# Side-chain mutations in a nanobody directed at acyl carrier protein

## The starting design

The starting design is a 115-residue nanobody modelled against a largely helical face of acyl carrier protein.

Target sequence: MSTIEERVKKIIIEQLGVKEDEVKPEASFVEDLGADSLDTVELVMALEEEFDTEIPDEEAEKITTVQSAIDYIQNNQ

Starting nanobody: QLQLVESGGGLVQAGGSMRLSCAASRNIRLLVMGWHRQAPGKQRELVAKIDRTDTDYADSVKGRFTISRDNTKNTVYLQMNSLKVEDTAVYYCAAEIIYTGETYWGQGTQVTVSS

Modelled complex:
Amino acid sequence: MSTIEERVKKIIIEQLGVKEDEVKPEASFVEDLGADSLDTVELVMALEEEFDTEIPDEEAEKITTVQSAIDYIQNNQ
Amino acid sequence: QLQLVESGGGLVQAGGSMRLSCAASRNIRLLVMGWHRQAPGKQRELVAKIDRTDTDYADSVKGRFTISRDNTKNTVYLQMNSLKVEDTAVYYCAAEIIYTGETYWGQGTQVTVSS
């Protein structure tokens, strides 16, 4: 059974093509993990699909780091 | 890196109908998709746009045009009914990332409405 944190990290690894040891809580998708604007949109879509939820555009804009993605999902389950 | 390819344009008589398609190379579900047009000697103008749930239309096409999307095919459509000579233009597909404002454009497809 995977925790929310483990499931979010797996999605980030798969979507951004990064290594597990690069996926630190403070890591920025754009600045640290090499994502562009479309990559971040696709990451949001993958999170919505995995957790069967909709992320409003205003909230998606704030999902900029690994921890912010985890926090959002944990607080909106 | 997002490619948009329009199709379905051509010549049609006034009063007729035509359906435009825009195929996207990536997932468009969270993007604002739209159709713009540029008539000879005019500036490009928004015709219709669609986000997740809402549609918006230029006043000149309300009731005649319908924008729709099929997210499973990454395709956006513009159904154009009751066409007028004034609808003659190059129609461009556009995709926008809301929170960055970044916009991607297709190459356009010609629609010509003959009287």

Residues are numbered sequentially along each chain, not by an antibody scheme, and belong to the nanobody unless marked as the target's. All structures and outcomes here are computed predictions that no experiment has verified.

The nanobody covers a hydrophobic strip formed by target L38, V41, V44 and M45, using CDR1 residues such as L30 and L31, I97 and Y104 of CDR3, and framework L2. Around the strip, R26 forms salt bridges with target D39 and E42, R29 with target E48, and R52 with target E48 and E54. Y99 rests against target E61, and E102 hydrogen-bonds to target S37.

Each design carries one mutation and is compared with the parent sequence, meaning the best design up to that point.

## Design 1: L31->F

L31 in CDR1, which lies against target V41, becomes phenylalanine. The design ranks worse and is set aside. No reliable pose emerges, so contacts cannot explain the result, although the larger ring may be hard to accommodate in this sequence.

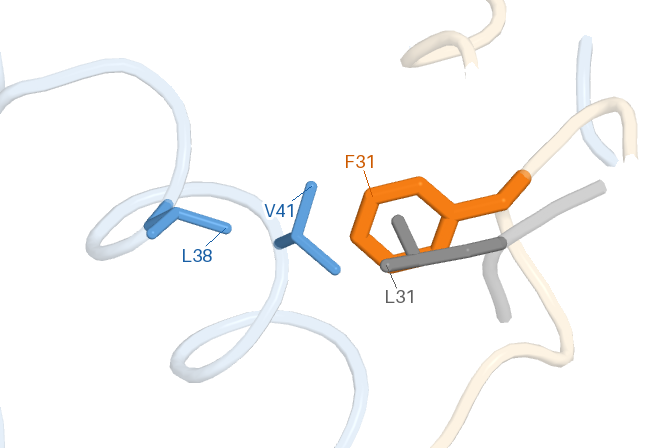
L31->F beside target L38 and V41, with the old side chain gray, the new one orange and target residues blue. Dashes in these pictures mark polar contacts in a single prediction; only those that persist from model to model count as bonds in the text.

## Design 2: Y104->I

Isoleucine replaces Y104, the CDR3 tyrosine that leans on target L38. This is a poorer predicted binder, and the parent sequence stands. Its placement on the target is uncertain; a branched side chain may fail to replace the ring's broad surface.

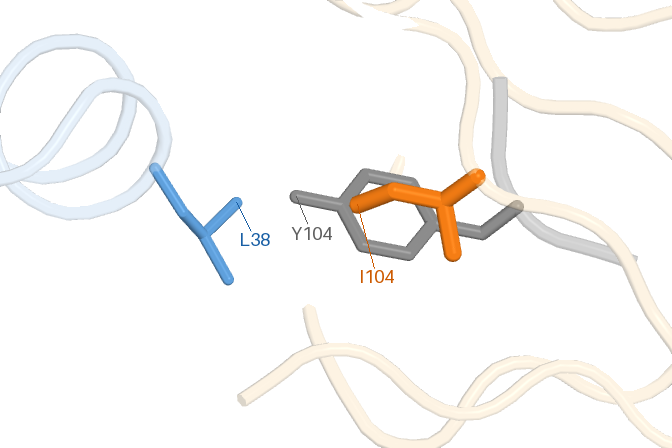
Y104->I next to target L38.

## Design 3: Y104->V

The same tyrosine, in contact with target L38, becomes valine. Predicted affinity is lower, so Y104 stays. The complex again cannot be modelled with confidence, but the two results suggest that hydrophobicity alone is insufficient here.

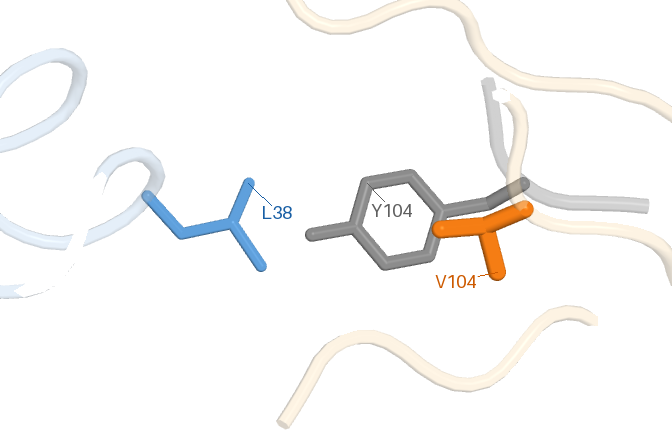
Y104->V next to target L38.

## Design 4: Y99->W

Y99 in CDR3, whose only steady partner is target E61, becomes tryptophan. The modelled interaction gets stronger, and this design becomes the parent sequence. W99 keeps that contact and also reaches target V41, V44 and A60, while R52 gains a salt bridge to target D57. The larger indole probably helps by spanning the gap between the hydrophobic strip and the neighbouring helix.

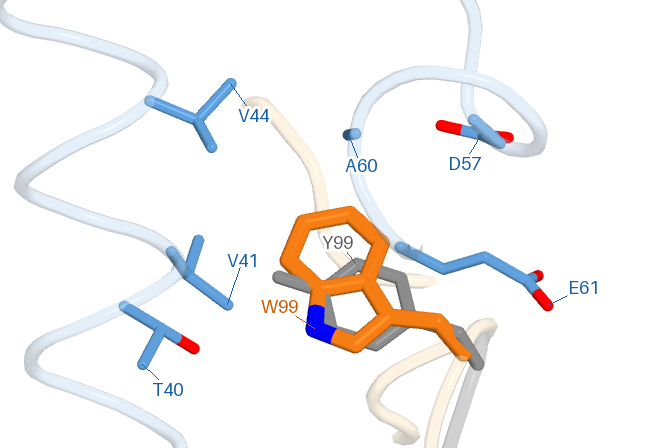
Y99->W among target T40, V41, V44, D57, A60 and E61.

## Design 5: T100->V

T100 in CDR3, which only grazes target S37, becomes the similarly shaped valine. The ranking hardly moves, and threonine is retained. V100 sits more firmly against target S37 and W99 adds contact with target D57, but these gains appear too marginal to matter.

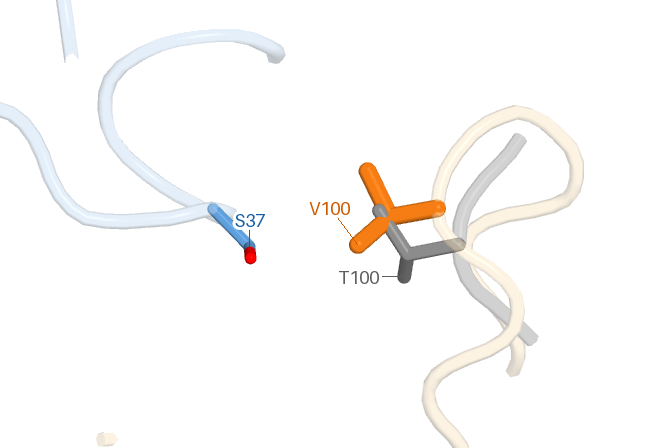
T100->V beside target S37.

## Design 6: T53->S

Serine replaces T53, a CDR2 residue with no consistent target contact. Predicted affinity is about the same, leaving the parent sequence unchanged. S53 is equally uninvolved, which probably explains the tolerance, and L2 loses contact with target L38 at no evident cost.

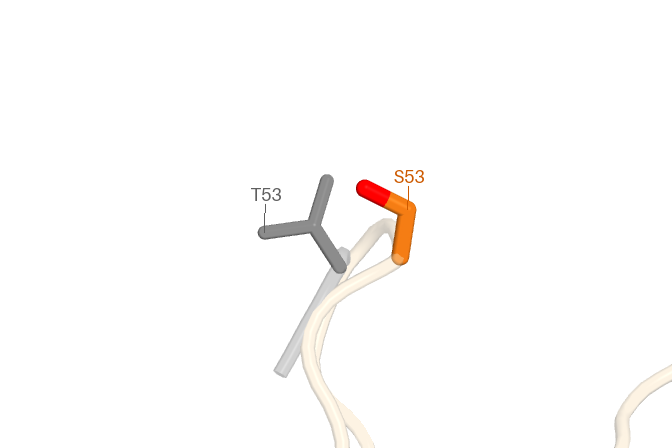
T53->S, with no target residue near enough to draw.

## Design 7: R29->N

R29 in CDR1, which lies along target M45 and pairs with target E48, becomes asparagine. The design is predicted to bind far more weakly and is discarded. There is no trustworthy pose to inspect, but a short, neutral amide cannot form the salt bridge, a likely liability on this acidic surface.

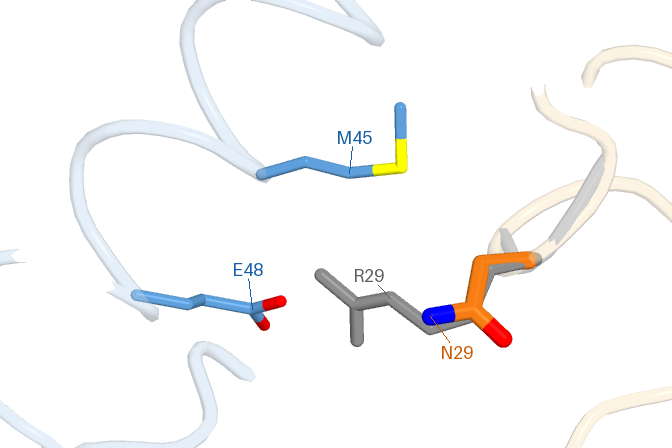
R29->N with target M45 and E48.

## Design 8: W99->F

Phenylalanine replaces W99, which contacts target V41, V44, A60 and E61. The design ranks far worse, so tryptophan stays. No binding arrangement is clearly defined, and a single ring plausibly fills this site less well than the fused pair.

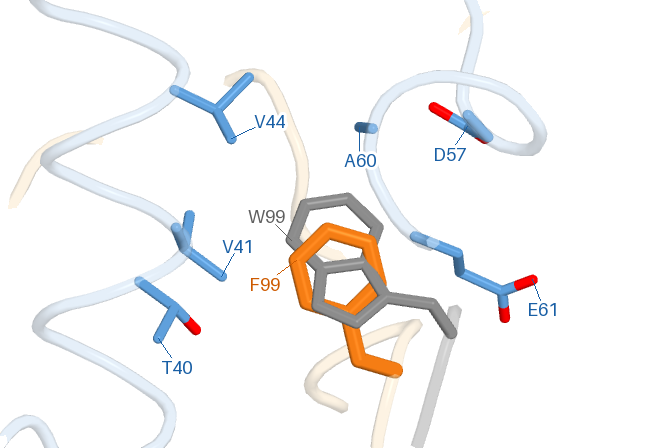
W99->F among target T40, V41, V44, D57, A60 and E61.

## Design 9: T100->A

T100, in glancing contact with target S37, is shortened to alanine. The design ranks level with the parent sequence and is not adopted. A100 still skims target S37, W99 gains a hydrogen bond to target T40, and I98 loses contact with target D57. The threonine side chain seems to contribute little.

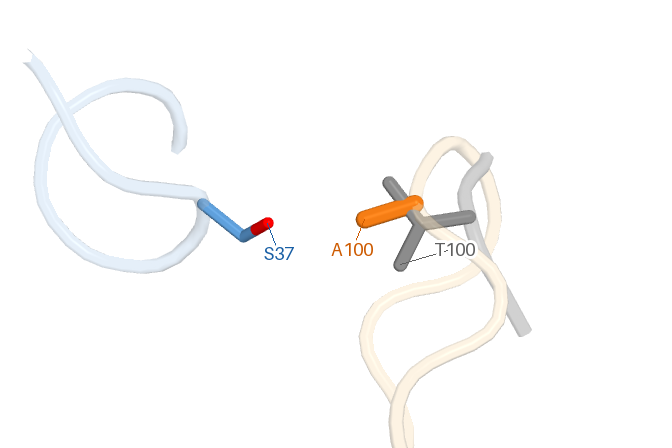
T100->A beside target S37.

## Design 10: L31->F

L31, still against target V41, becomes phenylalanine, now with W99 present. This is a better predicted binder, and the mutation is carried forward. F31 covers both target L38 and V41. W99 hydrogen-bonds to target T40, and T100 settles against target S37 with a hydrogen bond, while R26 loses its salt bridge to target D39 and R29 its contact with target M45.

Only residue 99 distinguishes this sequence from design 1, so the value of F31 depends on it. Tryptophan may anchor the nanobody in a position where the ring fits the strip.

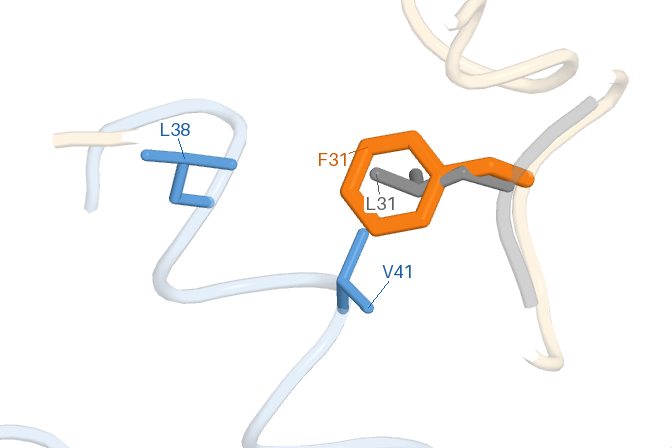
L31->F with target L38 and V41.

## Design 11: I98->P

I98 in CDR3, which touches target D57, becomes proline. Predicted affinity is higher, and P98 joins W99 and F31 in the parent sequence. Proline keeps the contact, R52 gains a salt bridge to target E48, and T100 loses its hydrogen bond and packing with target S37. Because proline restricts the backbone, it may hold the loop in a shape that presents W99 well.

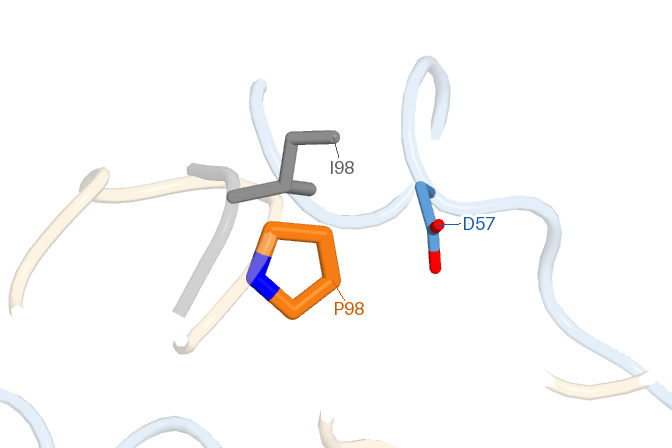
I98->P against target D57.

## Design 12: T100->V

T100, now at the fringe of target S37 and T40, becomes valine. The modelled interaction is essentially unchanged, and the mutation is not kept. V100 remains just as peripheral, and E102 loses its packing against target S37. The hydroxyl again appears dispensable.

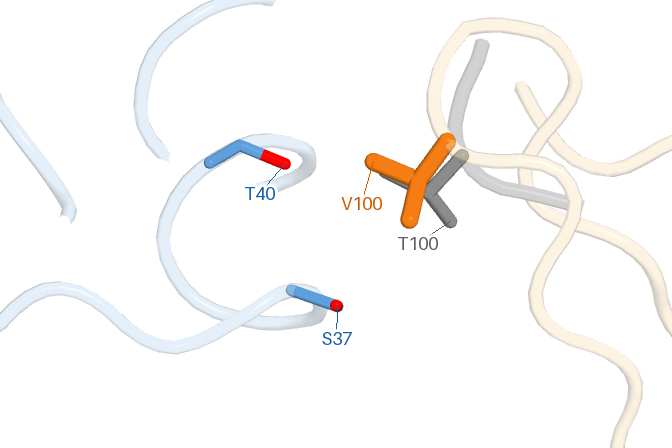
T100->V near target S37 and T40.

## Design 13: W99->F

W99 now hydrogen-bonds to target T40 and contacts target V41, V44, D57, A60 and E61. Replacing it with phenylalanine gives a far poorer predicted binder, which is rejected. F99 keeps the same packing partners, R29 regains target M45 and L30 regains target E48, but the hydrogen bond disappears. The missing indole NH and the smaller ring probably both matter, although this mutation cannot separate them.

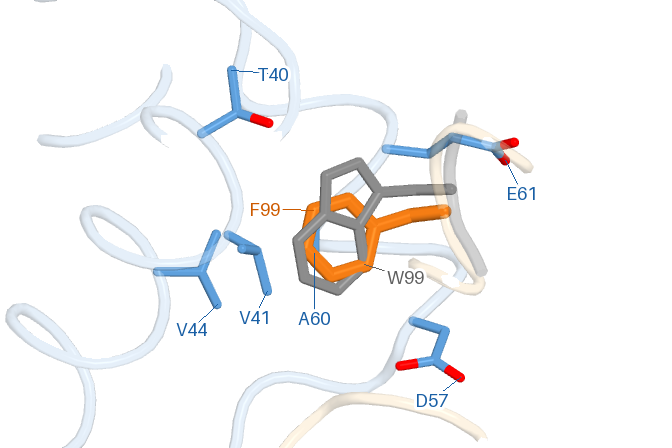
W99->F surrounded by target T40, V41, V44, D57, A60 and E61.

## Design 14: T53->S

T53, still without a lasting target contact, becomes serine. The design ranks about the same, and the parent sequence is retained. Serine finds no partner either, consistent with a position outside the interface.

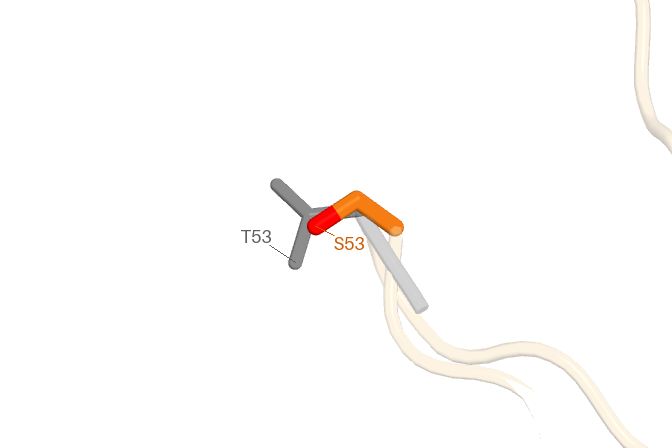
T53->S, with no target residue within drawing range.

## Design 15: F31->V

Valine replaces F31, which covers target L38 and V41. The modelled interaction gets weaker, so F31 stays. V31 scarcely reaches target V41, L30 loses that same residue, and I97 loses target S37 and L38. Renewed contacts of R29 with target M45 and T100 with target S37 do not compensate. The small side chain probably leaves the hydrophobic centre underfilled and loosens its neighbours.

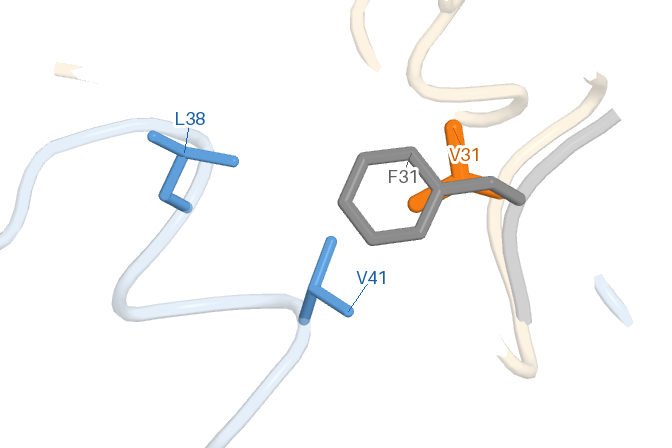
F31->V beside target L38 and V41.

## Design 16: W99->H

W99, bonded to target T40 and lodged between the strip and target D57, A60 and E61, becomes histidine. Predicted affinity is far lower, and the mutation is dropped. The pose is too uncertain to assign contacts. Histidine can donate a hydrogen bond but is smaller and more polar, suggesting that the site also needs the indole's broad nonpolar face.

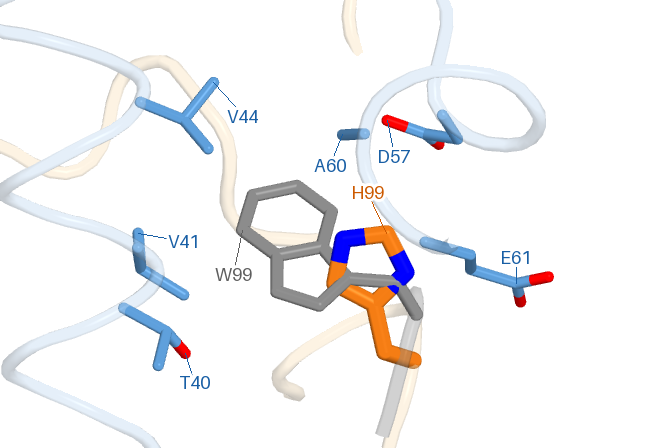
W99->H among target T40, V41, V44, D57, A60 and E61.

## Design 17: Y104->K

Lysine takes the place of Y104, which rests on target L38. The design ranks far worse and is not kept. No dependable pose is available, but a flexible, charged chain probably covers a leucine poorly. As with isoleucine and valine, loss of the aromatic ring may be the cause.

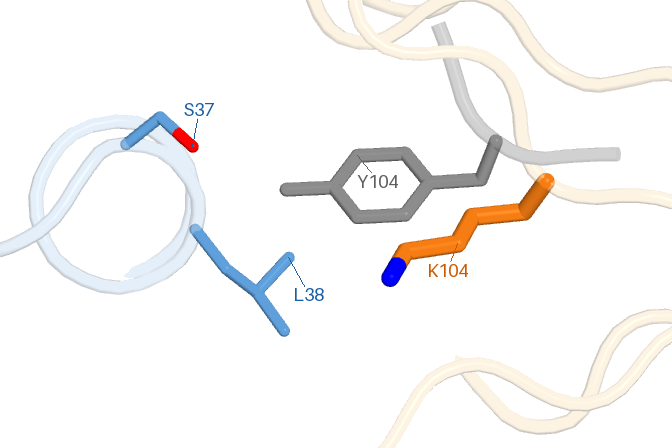
Y104->K near target S37 and L38.

## Design 18: P98->R

P98, in contact with target D57, becomes arginine. The design is predicted to bind much more weakly, and proline is retained. R98 keeps the contact and even adds a salt bridge to target D57, while R29 regains target M45 and E102 loses its packing on target S37. These contacts do not explain so large a decline; the loss of proline's backbone constraint may outweigh the new charge pair.

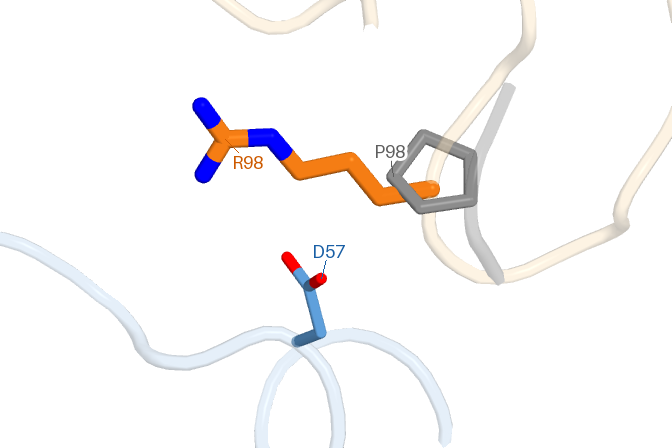
P98->R against target D57.

## L31->F + I98->P + Y99->W

The best design overall is design 11, which carries L31->F + I98->P + Y99->W. It ranks far better than the starting design, and its interface is predicted with confidence.

Final nanobody: QLQLVESGGGLVQAGGSMRLSCAASRNIRLFVMGWHRQAPGKQRELVAKIDRTDTDYADSVKGRFTISRDNTKNTVYLQMNSLKVEDTAVYYCAAEIPWTGETYWGQGTQVTVSS

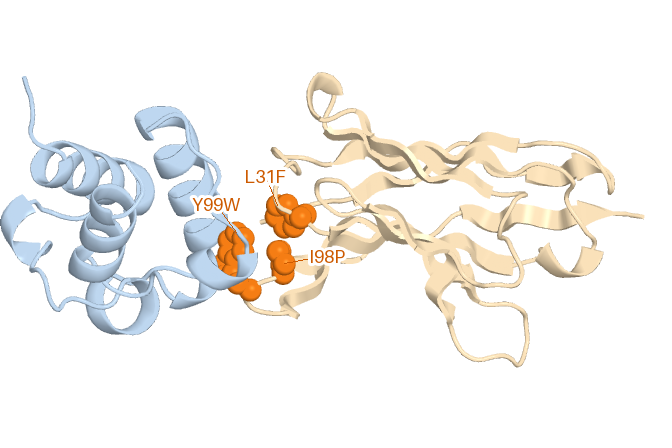
The whole final complex, with the target pale blue, the nanobody pale orange and the mutated side chains as orange spheres.

The predictions favor a binder that covers the target's hydrophobic strip with large side chains and meets its acidic border with arginines. Tryptophan is strongly preferred at position 99, where it spans two helices and hydrogen-bonds to target T40. With W99 present, phenylalanine is favored at 31, over target L38 and V41, and proline at 98, probably for loop shape. Tyrosine is the best residue tried at 104, and R29 appears important opposite target E48. L30 and I97 complete the hydrophobic centre and R26 and R52 add salt bridges, although none of these is tested by mutation.

The predictions disfavor smaller rings at 99, valine at 31, the non-aromatic replacements tried at 104, asparagine at 29, and trading P98 for an arginine salt bridge. Modest changes at 53 and 100 make little difference. Extra contacts alone do not ensure higher predicted affinity, and a mutation that ranks worse in one sequence can rank better once another part of the interface has changed.